Side-chain swaps in an antibody against a fungal yippee-like protein

The target is Protein yippee-like, from fungi: MGFTYRAYLDEEAKRCKIYACSKCNSHLSTFDYLISKDFHGVHGKAYLFENVVNIVVSHESEVREMTTGKHLIRYISCSGCDEELGWKYIKAYERDQKYKEGKFILEKCGLEQIVSVARDRILK

The starting antibody Fv, numbered sequentially along each chain, is: VH: QVQLQESGPGLVKPSQTLSLTCSFSGFSMSDSNGAVGWIRQPSGKGLEWLAHIIGSGKINYNPSLKSRLTISKDTSKNQVSLKITSVTAADTAVYFCAHHGEESTAFAYWGQGTLVTVSS VL: DIQMTQSTSSLSASVGDRVTITCRASQSVYEVLNWYQQKPGKAVKLLIYYADKLQSGVPSRFSGSGSGTDYTLTISSLQQEDFATYFCQQRLSKAPTFGQGTKLEIK

Nothing here is measured: all structures and effects on binding are computed predictions.

Step 1. Changing heavy-chain serine 32 to lysine, in CDR-H1, yields a tighter predicted binder. Serine only rests against target Val56. Lysine keeps that contact, hydrogen-bonds to the backbone of target Ser79 and forms a salt bridge with target Asp82, so its reach and positive charge probably both help. This variant becomes the parent sequence, on which further swaps are made.

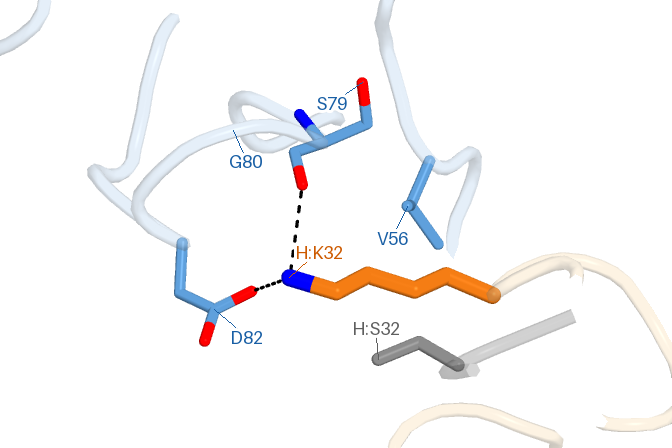
Heavy-chain serine 32 (gray) to lysine (orange), with target Val56, Ser79, Gly80 and Asp82 in blue. Only one of the repeated predictions is pictured each time, with dashes for its possible hydrogen bonds; the text counts only contacts that most of the models share.

Step 2. The binder bearing light-chain lysine 94 to histidine, in CDR-L3, is predicted to engage the target less tightly than the parent sequence does. Either residue lies against target Glu60, but the variant loses the salt bridge between that glutamate and heavy-chain Lys58. Shorter, mostly neutral histidine may suit this acidic spot less well. Lysine stays.

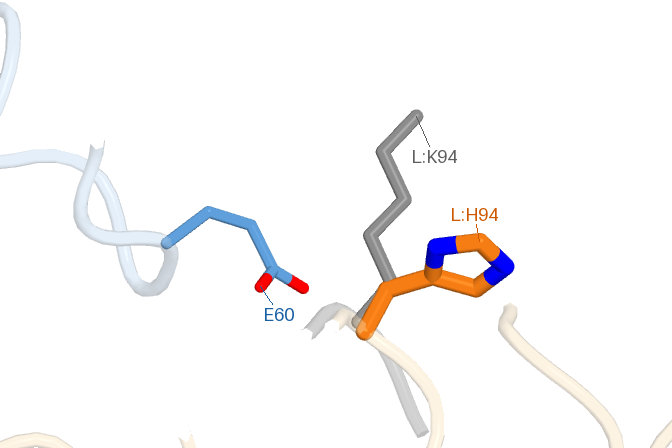
Light-chain lysine 94 to histidine, beside target Glu60.

Step 3. If you change light-chain tyrosine 50 to arginine, in CDR-L2, predicted binding drops sharply. Tyrosine sits against target Ile90, a natural partner for an aromatic ring. The variant cannot be placed reliably on the target, so its contacts offer no explanation, and the swap is dropped.

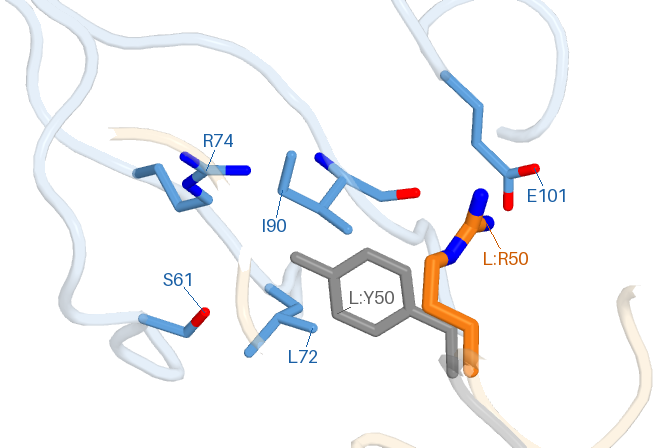
Light-chain tyrosine 50 to arginine, overlaid on the parent's pose near target Leu72, Arg74 and Ile90.

Step 4. Swapping light-chain valine 32 to tryptophan, in CDR-L1, yields a much looser predicted binder. Valine makes a hydrophobic contact with target Leu72. Tryptophan may be too bulky for that space, though no dependable structure emerges to confirm this. Valine is kept.

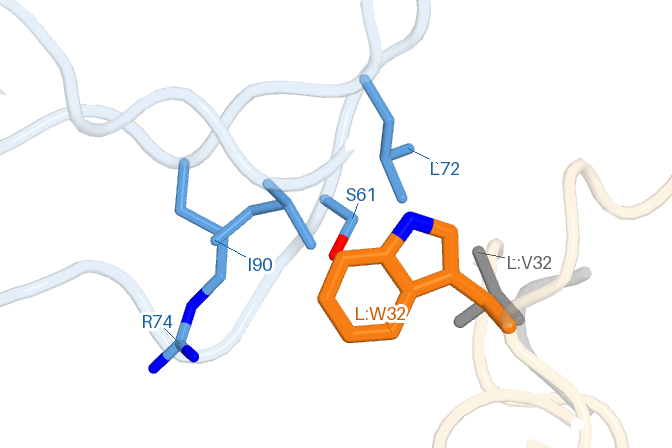
Light-chain valine 32 to tryptophan, overlaid on the parent's pose near target Leu72, Arg74 and Ile90.

Step 5. With heavy-chain lysine 32 changed to leucine, the binder is expected to hold the target less tightly than the parent sequence does. Leucine only grazes target Val56 and Ser79, and cannot supply lysine's hydrogen bond or salt bridge. The bridge from heavy-chain Lys58 to target Glu60 also disappears. Hydrophobic bulk alone seems insufficient here, and lysine remains.

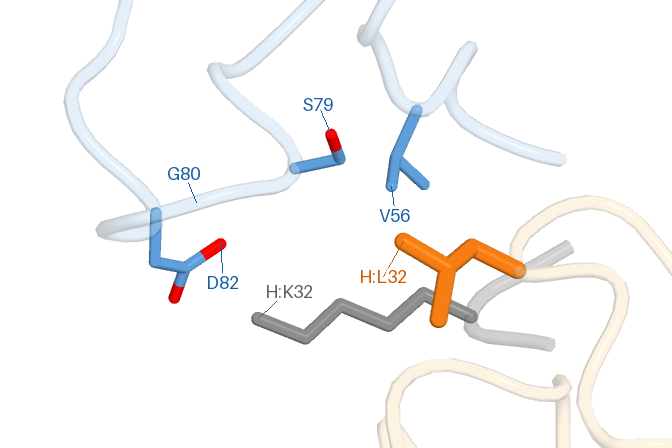
Heavy-chain lysine 32 to leucine, with target Val56, Ser79 and Asp82.

Step 6. If you swap heavy-chain threonine 105 to asparagine, in CDR-H3, predicted binding goes up. Threonine simply leans on target His59. Asparagine does too, but also hydrogen-bonds to that residue's backbone and contacts target Arg74. Its amide plausibly reaches a partner that threonine's hydroxyl cannot. The swap joins the parent sequence.

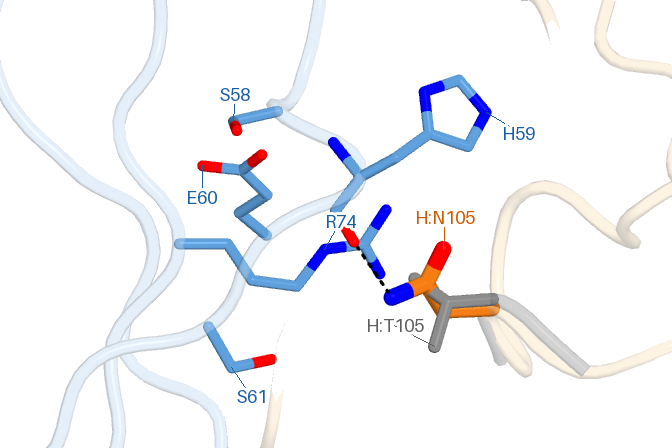
Heavy-chain threonine 105 to asparagine, with target His59, Glu60 and Arg74.

Step 7. Changing light-chain tyrosine 50 to alanine yields a looser predicted binder. In the parent sequence, this tyrosine contacts target Ile90 and uses its backbone to hydrogen-bond with target Lys91; alanine makes no lasting contact. Light-chain Glu31 also loses its packing against target Lys91, and light-chain Arg91 its hydrogen bond to the target's His59 backbone. A new bond from heavy-chain Asn33 to the target's Val57 backbone apparently cannot compensate. Tyrosine stays.

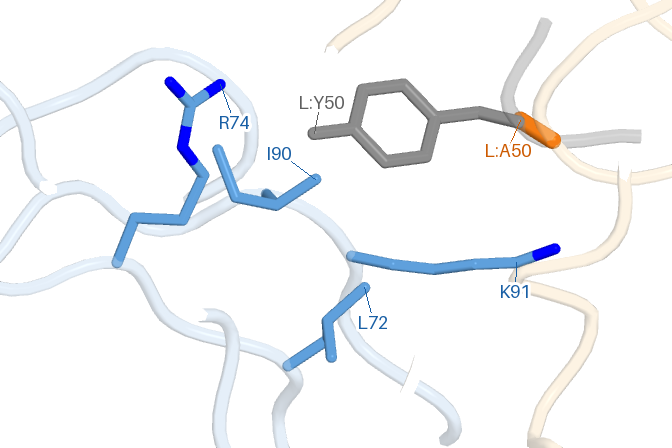
Light-chain tyrosine 50 to alanine, with target Leu72, Ile90 and Lys91.

Step 8. The binder bearing light-chain tyrosine 30 to valine, in CDR-L1, and light-chain tyrosine 50 to methionine is predicted to engage far less tightly than the parent sequence. Valine preserves the packing and backbone hydrogen bond with target Tyr93, but loses the contact with target Val63 and the hydrogen bond to target Lys70. Methionine touches target Leu72, Ile90 and Lys91, without the backbone bond to Lys91. Either missing ring could be responsible, and neither swap is kept.

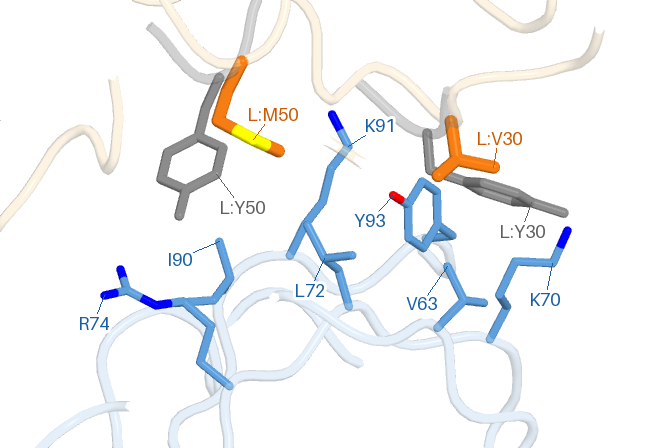
Light-chain tyrosine 30 to valine and tyrosine 50 to methionine, with target Val63, Lys70, Ile90, Lys91 and Tyr93.

Step 9. If you combine heavy-chain lysine 32 to tyrosine with light-chain tyrosine 30 to valine, predicted binding falls steeply. The swaps remove the charge that pairs with target Asp82 and the hydroxyl available to target Lys70. That may explain the fall, but the variant has no trustworthy bound structure to inspect. Both are discarded.

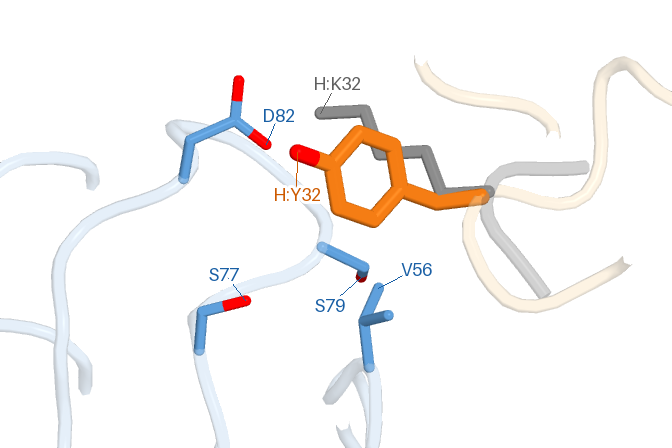
Heavy-chain lysine 32 to tyrosine, overlaid on the parent's pose near target Val56, Ser79 and Asp82.

Step 10. Swapping heavy-chain asparagine 60 to glycine, in CDR-H2, yields a binder predicted to be about equivalent to the parent sequence. Asparagine only brushes target Glu60 at this stage, and glycine has no stable contact, so little seems to be lost. Asparagine is retained.

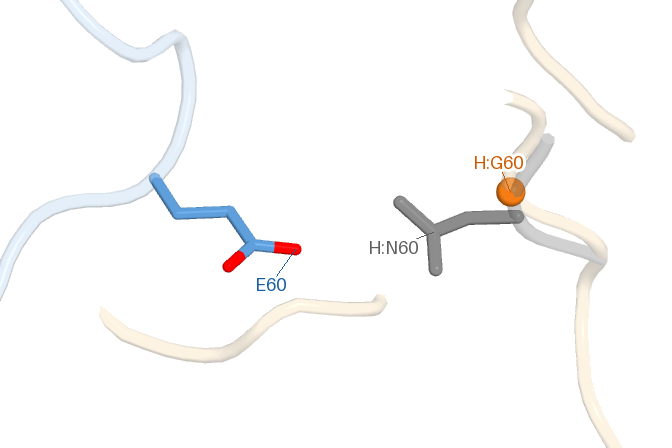
Heavy-chain asparagine 60 to glycine, beside target Glu60.

Step 11. With heavy-chain asparagine 33 to glycine, in CDR-H1, and light-chain tyrosine 50 to lysine, the binder is expected to hold the target much less tightly than the parent sequence does. The asparagine lightly touches target Ile55, Val56, Val57 and His59, while the tyrosine meets target Ile90. Glycine might loosen its loop, and lysine might dislike the hydrophobic neighbor, but the variant's placement is too uncertain to tell. Neither carries forward.

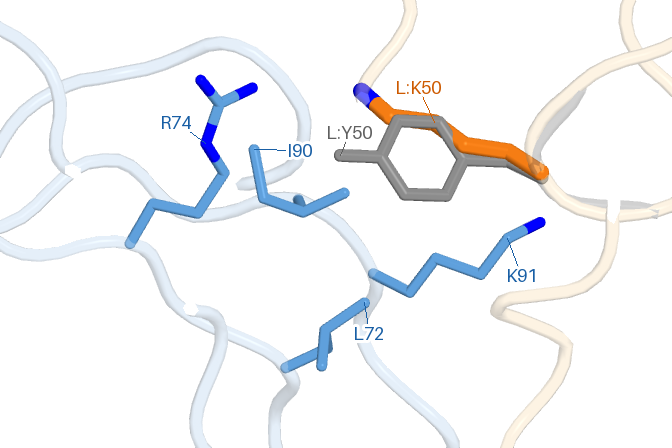
Light-chain tyrosine 50 to lysine, overlaid on the parent's pose near target Arg74, Ile90 and Lys91.

Step 12. If you change heavy-chain glycine 34 to alanine, in CDR-H1, predicted binding rises. Glycine has no persistent contact, and alanine merely skims target His59. Next door, however, heavy-chain Asn33 now settles against target Val56, hydrogen-bonds to the target's Val57 backbone and bonds through its own backbone to target His59. Alanine, being less flexible, may steady the loop in a useful shape. It enters the parent sequence.

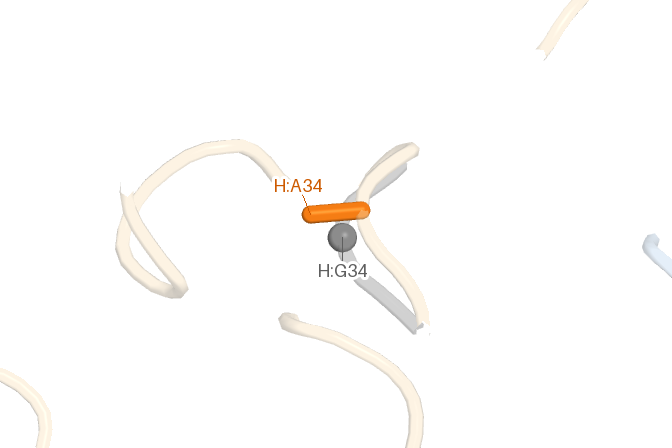
Heavy-chain glycine 34 to alanine, with no target residue near enough to draw.

Step 13. Light-chain tyrosine 50 to arginine, applied to this updated parent sequence, yields a far looser predicted binder. Arginine still meets target Ile90, but the backbone bond to target Lys91 is gone, while heavy-chain His100 gains a hydrogen bond to target His59. Positive charge near target Arg74 and Lys91 may be why arginine appears costlier than alanine did. Tyrosine stays.

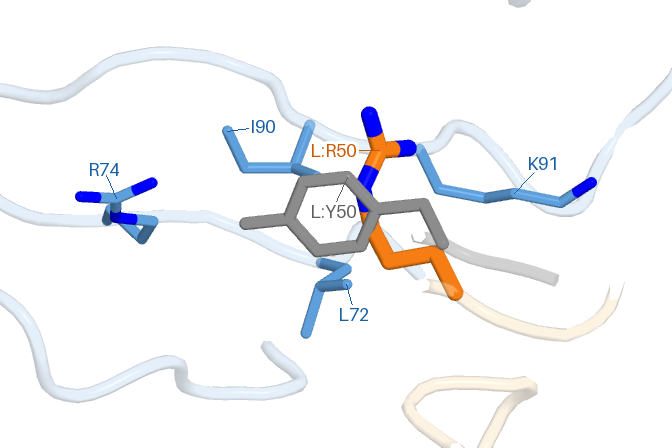
Light-chain tyrosine 50 to arginine, with target Arg74, Ile90 and Lys91.

Step 14. The binder bearing heavy-chain isoleucine 54 to threonine, in CDR-H2, and heavy-chain histidine 100 to tyrosine, in CDR-H3, is predicted to engage more tightly than the parent sequence. Both positions press against target His59 before and after. Heavy-chain Asn60 gains a hydrogen bond to target Glu60, but heavy-chain Lys58 loses its salt bridge there, and heavy-chain Glu102 loses its backbone bond to target Arg74. These trades do not clearly explain the gain, and neither swap can be credited alone. Both are kept.

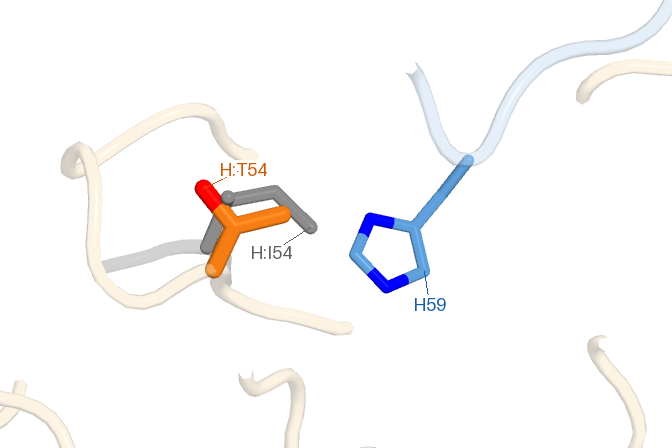
Heavy-chain isoleucine 54 to threonine, beside target His59.

The best variant carries heavy-chain Lys32, Ala34, Thr54, Tyr100 and Asn105, and is predicted to bind far better than the start, with a confidently modelled interface. Its sequence is: VH: QVQLQESGPGLVKPSQTLSLTCSFSGFSMSDKNAAVGWIRQPSGKGLEWLAHITGSGKINYNPSLKSRLTISKDTSKNQVSLKITSVTAADTAVYFCAHYGEESNAFAYWGQGTLVTVSS VL: DIQMTQSTSSLSASVGDRVTITCRASQSVYEVLNWYQQKPGKAVKLLIYYADKLQSGVPSRFSGSGSGTDYTLTISSLQQEDFATYFCQQRLSKAPTFGQGTKLEIK

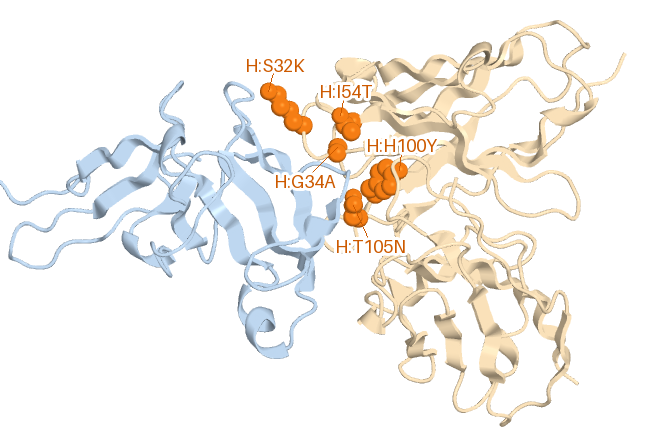
The final complex, with the target pale blue, the binder pale orange and side chains that differ from the start as orange spheres.

For this target, the predictions favor a heavy chain that surrounds target His59 and hydrogen-bonds to the nearby backbone. Heavy-chain Ala35, Thr54 and Tyr100 supply packing, the amides of Asn33 and Asn105 supply hydrogen bonds, and Ala34 probably supports its loop. At heavy-chain position 32, a long, positive side chain that reaches target Asp82 is favored over serine or leucine.

On the light chain, the predictions favor aromatic Tyr50 against target Ile90, compact Val32 against target Leu72, and lysine over histidine at position 94, beside target Glu60. Light-chain Tyr30 and Glu31 also look useful, the first spanning target Val63, Lys70 and Tyr93 and the second pairing with target Lys91, though neither is tested alone. The swaps most clearly worth avoiding put a positive charge at light-chain position 50 or a bulky ring at light-chain position 32.